# Tuning a minibinder against an unannotated Actinomycetes protein

The target is an unannotated protein from an Actinomycetes bacterium, possibly a single domain of it.

Target sequence: MQIRKLKNGAVVLDDSYNANPASMRAALETLLTFSGARRVAFCGLMAELAEPSEDHLAIALLAKQNQIELVAIETDLYGVRPINFSQARQVLAELSEGDLVLVKGSKVAGLVGLCEGL

Starting minibinder: SESERVQREFLAYLSAADRIYEALYQAGLIDRDELERKQERFAETALRKYVERTGLAEELLAVYDRFMERLRASN

In silico complex, binder last:
Amino acid sequence: MQIRKLKNGAVVLDDSYNANPASMRAALETLLTFSGARRVAFCGLMAELAEPSEDHLAIALLAKQNQIELVAIETDLYGVRPINFSQARQVLAELSEGDLVLVKGSKVAGLVGLCEGL
Amino acid sequence: SESERVQREFLAYLSAADRIYEALYQAGLIDRDELERKQERFAETALRKYVERTGLAEELLAVYDRFMERLRASN
Repeated sequence: MQIRKLKNGAVVLDDSYNANPASMRAALETLLTFSGARRVAFCGLMAELAEPSEDHLAIALLAKQNQIELVAIETDLYGVRPINFSQARQVLAELSEGDLVLVKGSKVAGLVGLCEGL
Repeated sequence: SESERVQREFLAYLSAADRIYEALYQAGLIDRDELERKQERFAETALRKYVERTGLAEELLAVYDRFMERLRASN
């Protein structure tokens, strides 16, 4: 886990090495314990799940119910249209001071370095 | 067993949140008092939710007590 402050002032919880449903829920719920202008979660694949479709959809529902903008990166399992790595960097670059961001996925989701240079 | 699975999940859930709060503290974005309040409130809320959902009050309280003891010894 690394905390990053982007040039645009957004604060990023960079947790791009590991994810499962419990750790993803915990991470999303910690965002709710802080005041912020926007809450955005960049979510990649959670690998090695017994019920991958059900577990990813549950995370998306949690985010929606709590007004966290979920951005799915290179997986359609969250039930929203995914974007690619380059597009995700563009979205990150457009954030502002006061925005809270989670970056989380399993290692194979390839999210390491998403915030590099931003 | 199902009880053991739930206990492991609960511990993982608490641990994941604590890693975030600790990282924010180490980055200087929250102070020690806020770290301790966040840790305690999150764990208490999580315990209530997990007990309500699963009915495993004694088992989950034991996990909670051990977890909080370790946190307080570290703080």

All structures and binding outcomes here are computed predictions, not laboratory measurements.

## 1. What do R19I, L29E and Y50D do together?

Result: The candidate ranks worse than the starting design. Binder position 19, in helix 1, grazes target Met1 either way. In the binder's loop, Glu29 settles against target Val11, which leucine only brushed, while Asp50 in helix 2 gives up tyrosine's light touch on target Arg25. Binder Glu9 also loses its salt bridge to Arg25, and binder Phe42 leaves target Ala26. No single mutation can be blamed.

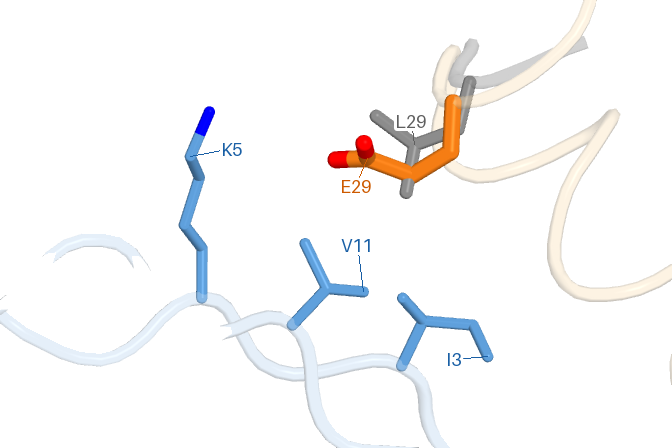
L29E near target Ile3, Lys5 and Val11, with the old side chain gray, the new one orange and target residues blue. Each close-up shows one of several predicted models, with close polar atoms joined by dashes; only those that persist from model to model count as bonds in the text.

## 2. How does Y21H fare?

Result: Predicted binding is greatly reduced. Tyr21, in the binder's first helix, lies against target Thr30 and Phe34 and hydrogen-bonds to Thr33. Histidine only skims Thr30, and nearby binder residues lose contact with target Leu13 and Phe34. The smaller, more polar ring probably cannot match tyrosine's reach or hydrophobic surface.

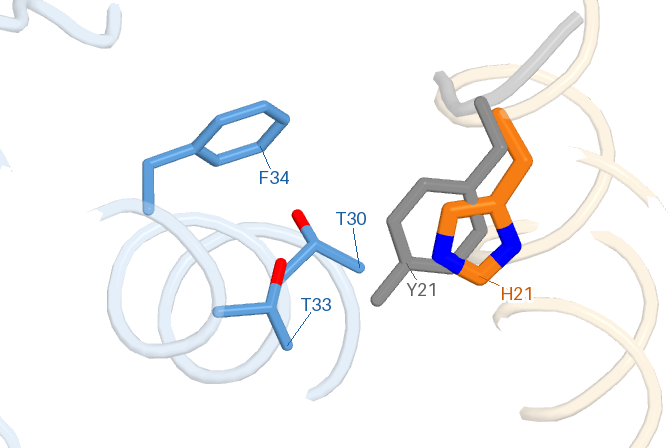
Y21H beside target Thr30, Thr33 and Phe34.

## 3. What happens with E9R, Y13F and Y21S?

Result: This candidate ranks far worse, and its placement on the target is uncertain. All the mutations fall in binder helix 1. Arg9 replaces the salt-bridge partner of target Arg25 with a like charge, Phe13 lacks the hydroxyl that bonded to target Glu29, and Ser21 has no ring to cover target Phe34. Any of these could contribute.

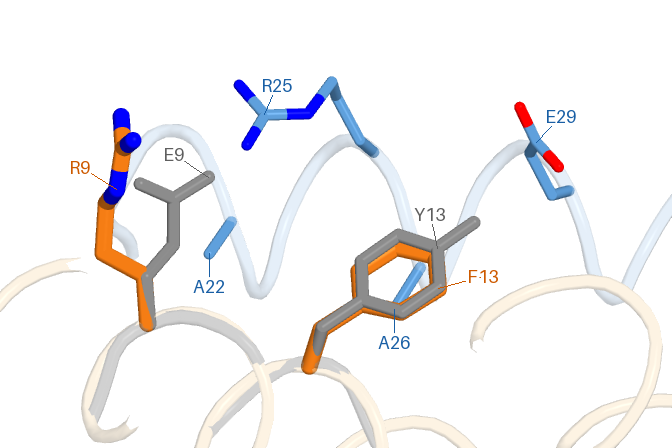
Y13F and E9R laid onto the earlier design's pose, near target Ala22, Arg25, Ala26 and Glu29.

## 4. What is the effect of F42L?

Result: Predicted binding is essentially unchanged, so the starting sequence remains the working design. From binder helix 2, Phe42 covers target Ala26, Glu29 and Thr30, while leucine just reaches the latter two. Binder Tyr13 gains packing against Glu29, perhaps offsetting this and smaller losses at target Leu13 and Thr33.

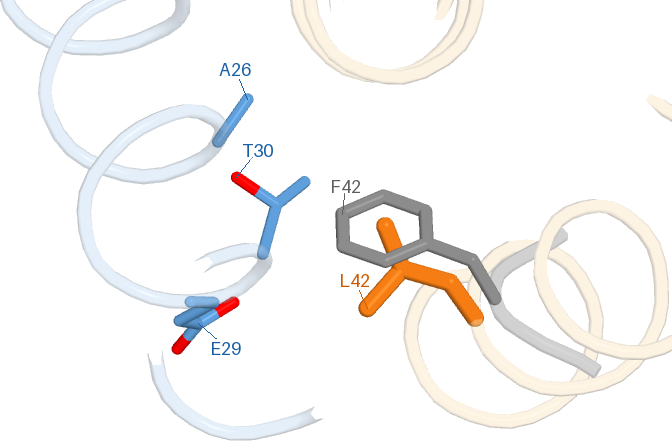
F42L facing target Ala26, Glu29 and Thr30.

## 5. How does E34F compare?

Result: It is predicted to impair binding. Glu34, in binder helix 2, only brushes target Phe34. The new ring rests on target Thr33, but binder Lys38 loses its hydrogen bond to that residue's backbone and its contact with target Phe34. The added bulk may crowd the lysine aside.

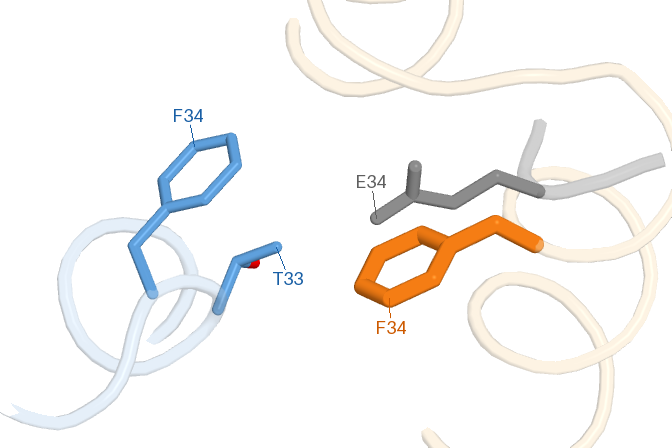
E34F next to target Thr33 and Phe34.

## 6. What comes of R19K?

Result: The candidate ranks about level and is not kept. Both positively charged side chains merely graze target Met1 from binder helix 1, suggesting a peripheral position. Binder Leu29 moves closer to target Val11 without evident benefit.

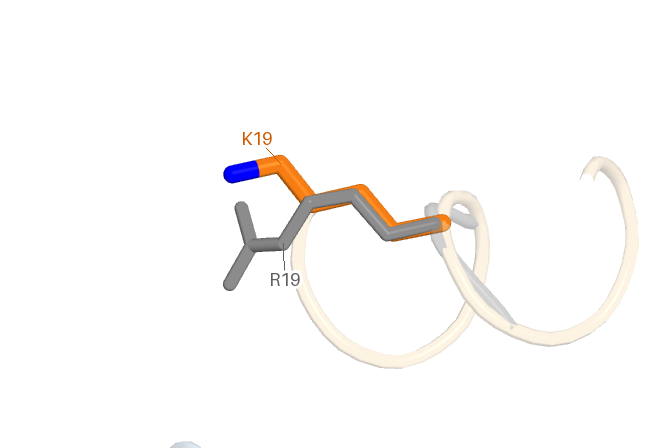
R19K, with no target residue close enough to be drawn.

## 7. What do E9Q, A17Y and L29A do?

Result: Predicted binding is sharply reduced, and no reliable binding mode emerges. Binder Gln9 lacks the charge that paired with target Arg25, and Ala29 shortens a loop residue near target Ile3 and Val11. Binder Ala17, in helix 1, just touches target Ala26 and Thr30, so tyrosine may have too little room there, though this candidate cannot isolate that effect.

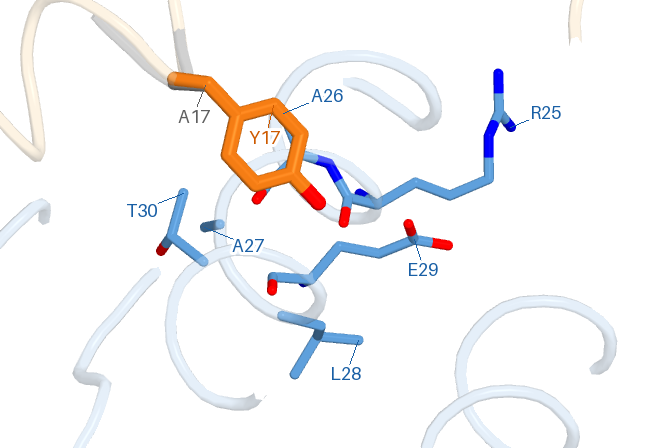
A17Y laid onto the earlier design's pose, near target Arg25, Ala26, Ala27, Leu28, Glu29 and Thr30.

## 8. How does I20H fare?

Result: It ranks far worse. Ile20, in binder helix 1, nestles among target Met1, Leu13, Ala27 and Thr30. Histidine keeps these neighbors and adds hydrogen bonds to target Asp15 and Thr30, while binder Leu24 loses target Leu13. The new bonds apparently cannot make up for a poor fit in this largely hydrophobic pocket.

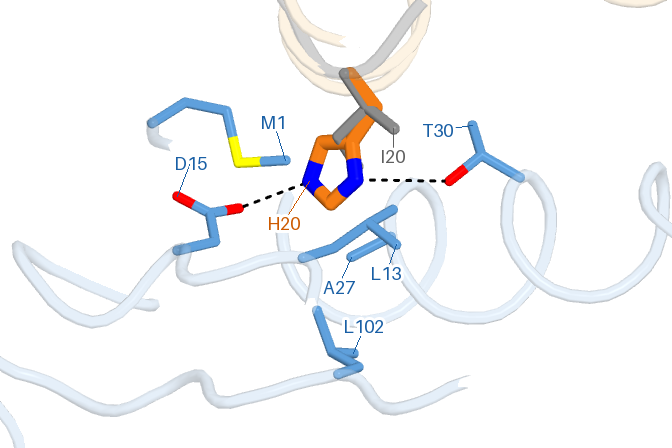
I20H among target Met1, Leu13, Asp15, Ala27, Thr30 and Leu102.

## 9. What happens with Y13D, Y21E and I30M?

Result: The trio is predicted to impair binding severely, leaving the complex too uncertain for its contacts to be read. Acids replace both interface tyrosines of binder helix 1. Asp13 gives up the ring that lay over target Arg25 and Ala26, and might repel target Glu29. Met30 alters a binder loop residue that leaned on target Phe34.

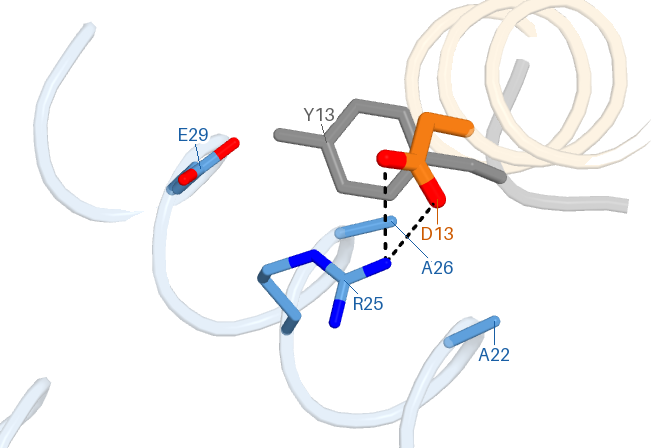
Y13D near target Ala22, Arg25, Ala26 and Glu29.

## 10. What is the effect of Y21T, E34Y and F42Y?

Result: Predicted binding is much reduced. Binder Thr21 and Tyr42 make no lasting contact with the target helix their predecessors covered, and binder Tyr34 only skims target Thr33. Losing Tyr21 is a plausible cause, given Y21H, but the other mutations may share the blame.

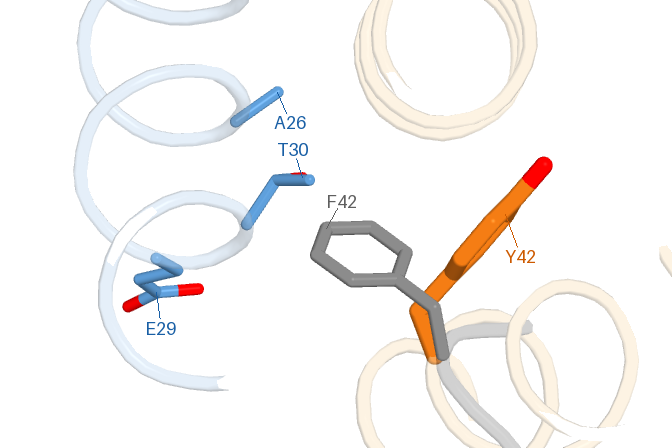
F42Y near target Ala26, Glu29 and Thr30.

## 11. How does I20F compare?

Result: This candidate ranks far below the working design. The binder's new ring keeps isoleucine's neighbors and extends to target Asp15 and Leu102, while binder Leu24 again parts from target Leu13. Phenylalanine is hydrophobic, so the likely trouble is size or shape.

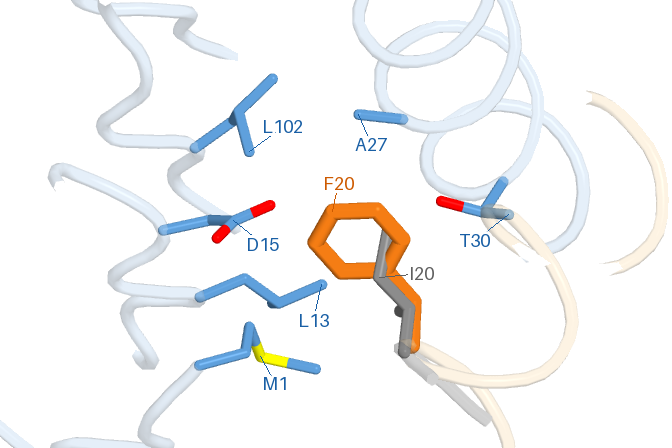
I20F among target Met1, Leu13, Asp15, Ala27, Thr30 and Leu102.

## 12. What comes of E9Q, R19M and L24N?

Result: Predicted binding is heavily reduced, with no dependable placement of the binder. Its first helix loses charges near target Arg25 and Met1. Polar asparagine also replaces binder Leu24, which sat against target Ile3, Leu13 and Phe34. An amide may suit that greasy patch poorly, though the effects cannot be separated.

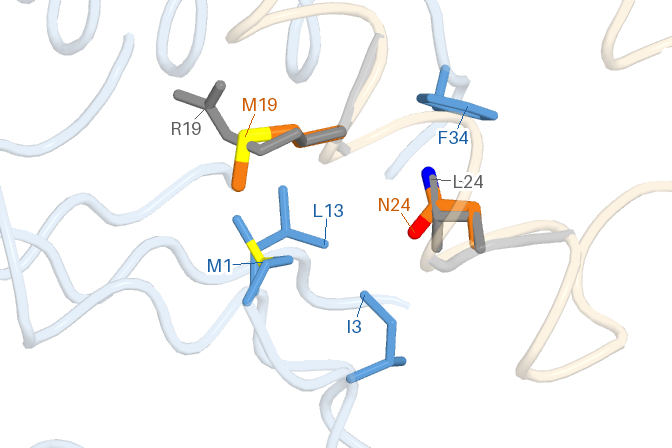
L24N and R19M laid onto the earlier design's pose, near target Met1, Ile3, Leu13 and Phe34.

## 13. What do E9K, Y13Q and Y21H do?

Result: The candidate ranks far worse, and how it would dock is unclear. Binder Lys9 brings a like charge toward target Arg25, and Gln13 removes the ring beside it. Y21H was very costly alone, so this says little about the other two.

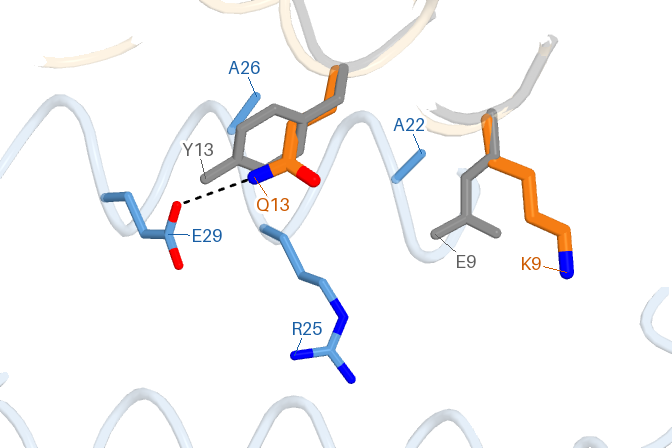
Y13Q and E9K near target Ala22, Arg25, Ala26 and Glu29.

## 14. How does A12Q fare?

Result: Predicted binding is improved, and this becomes the working design. Ala12, in binder helix 1, has no consistent contact with the target, whereas glutamine lightly touches target Asn20 and Ala22. A longer polar side chain may suit this edge of the interface, although such faint contacts are only a partial explanation.

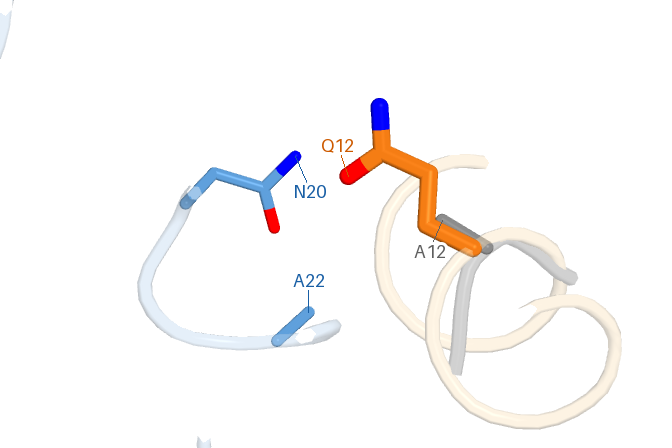
A12Q beside target Asn20 and Ala22.

## 15. What happens with I20V?

Result: It ranks about the same as the A12Q design and is not carried forward. Binder Val20 keeps target Met1, Leu13 and Thr30 but no longer reaches Ala27, while binder Ala23 gains contact with Met1. Valine shares isoleucine's branching near the backbone, which may preserve the fit.

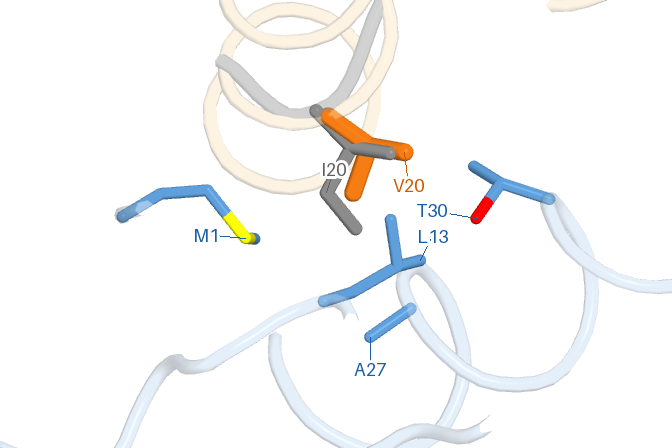
I20V among target Met1, Leu13, Ala27 and Thr30.

## 16. What is the effect of I20L?

Result: The mutation is predicted to impair binding greatly. Leucine touches the same target residues as isoleucine, although binder Leu24 loses target Leu13 and binder Lys38 loses packing against target Thr33. The contacts hardly explain so large a drop. Alongside the histidine, phenylalanine and valine results, it suggests the pocket prefers a compact, beta-branched side chain.

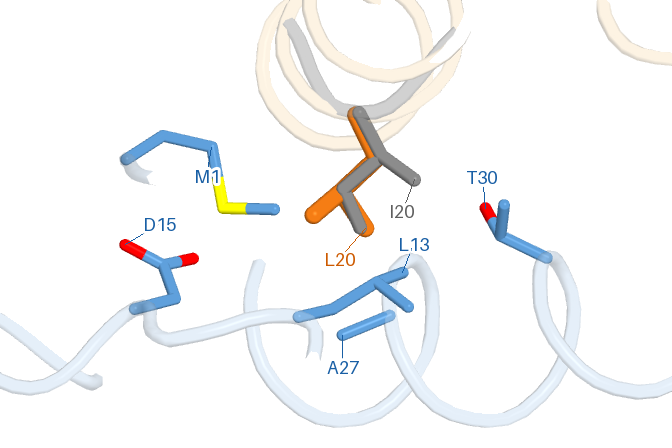
I20L among target Met1, Leu13, Asp15, Ala27 and Thr30.

## 17. How do Q26E, A46G and L61Q compare?

Result: The candidate ranks better and becomes the working design, with A12Q retained. These positions lie in binder helices 1, 2 and 3 respectively, and none holds a contact with the target before or after. Binder Tyr13 gains packing against target Glu29, but it did so with F42L too, without benefit. The contacts leave the gain unexplained, and no mutation can take sole credit.

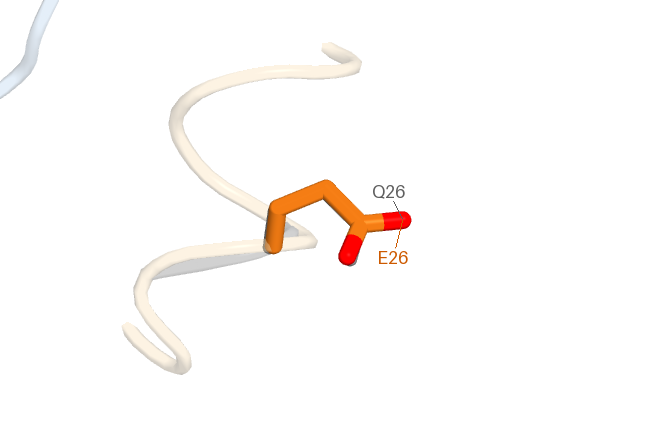
Q26E, with no target residue close enough to be drawn.

## 18. What comes of L24A?

Result: Predicted binding is about unchanged, and the working design stays. Binder Ala24 still meets target Phe34 but cannot reach Ile3 or Leu13. Binder Ile20 also loses Leu13, and Lys38 loses packing against target Thr33. Position 24 thus seems to tolerate a small nonpolar residue, and its lost Leu13 contact probably does not explain the earlier drops.

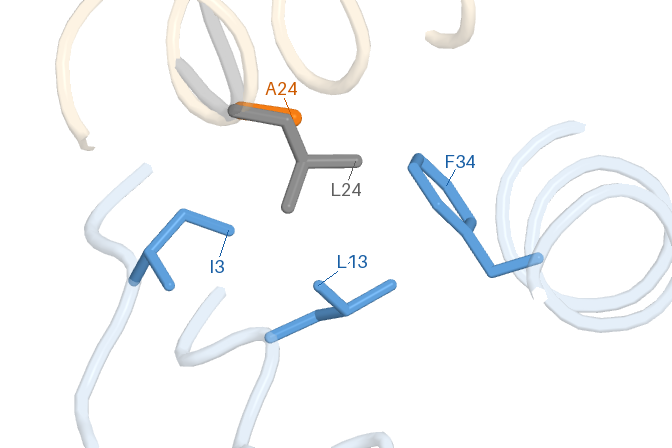
L24A facing target Ile3, Leu13 and Phe34.

## 19. What do L24A, E34K and K38I do together?

Result: The candidate ranks level with the working design and is not adopted. Binder Ala24 again keeps only target Phe34, and Lys34 makes no lasting contact. Binder Ile38 rests on target Thr33 without lysine's hydrogen bond or Phe34 contact. Elsewhere, contacts with target Leu13 and Phe34 thin out while binder Ala23 gains Met1. The Lys38 hydrogen bond appears dispensable here, so its loss may not account for the E34F result.

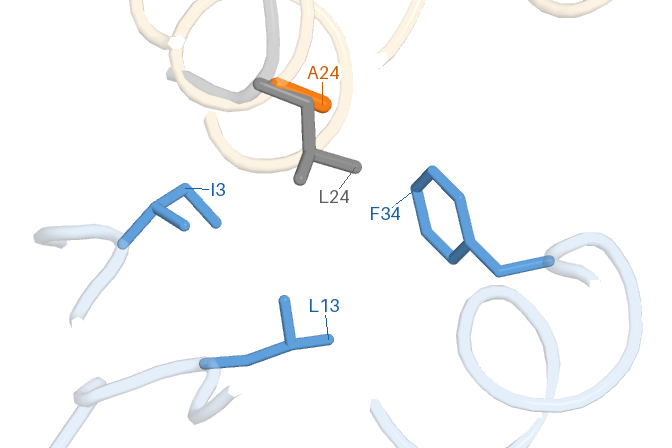
L24A, as part of the combined candidate, near target Ile3, Leu13 and Phe34.

## What this target wants from a binder

The best design carries A12Q, Q26E, A46G and L61Q. It ranks better than the start, and its interface is modelled with confidence.

Final sequence: SESERVQREFLQYLSAADRIYEALYEAGLIDRDELERKQERFAETGLRKYVERTGLAEELQAVYDRFMERLRASN

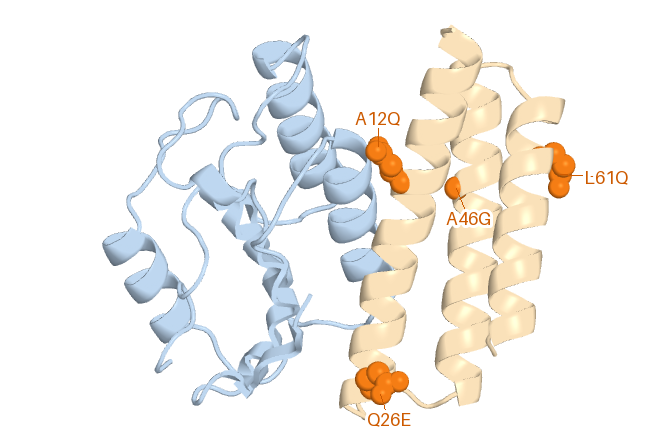
The final complex, with the target pale blue, the binder pale orange and side chains that differ from the start as orange spheres.

The predictions favor a binder whose first helix carries most of the interface. Position 20 prefers isoleucine or valine in the pocket formed by target Met1, Leu13, Ala27 and Thr30. Position 21 favors tyrosine, which covers target Thr30 and Phe34 and hydrogen-bonds to Thr33; every candidate that replaces it ranks far worse. Binder Tyr13, spanning target Arg25, Ala26 and Glu29, also looks worth keeping, though it is never mutated alone. Glutamine is favored at position 12, near target Asn20 and Ala22.

Other binder positions seem more forgiving, with alanine tolerated at 24, leucine at 42 and, in combination, isoleucine at 38. Binder Lys49 keeps a salt bridge to target Glu29, though its importance is untested. The final model lacks the starting salt bridge between binder Glu9 and target Arg25, and places binder Arg53 near that like charge, so charge pairing there may be secondary.

The predictions argue against leucine, histidine or phenylalanine at binder position 20, replacing Tyr21, and phenylalanine at position 34. Across these candidates, fitting the target's shape appears to matter more than adding contacts.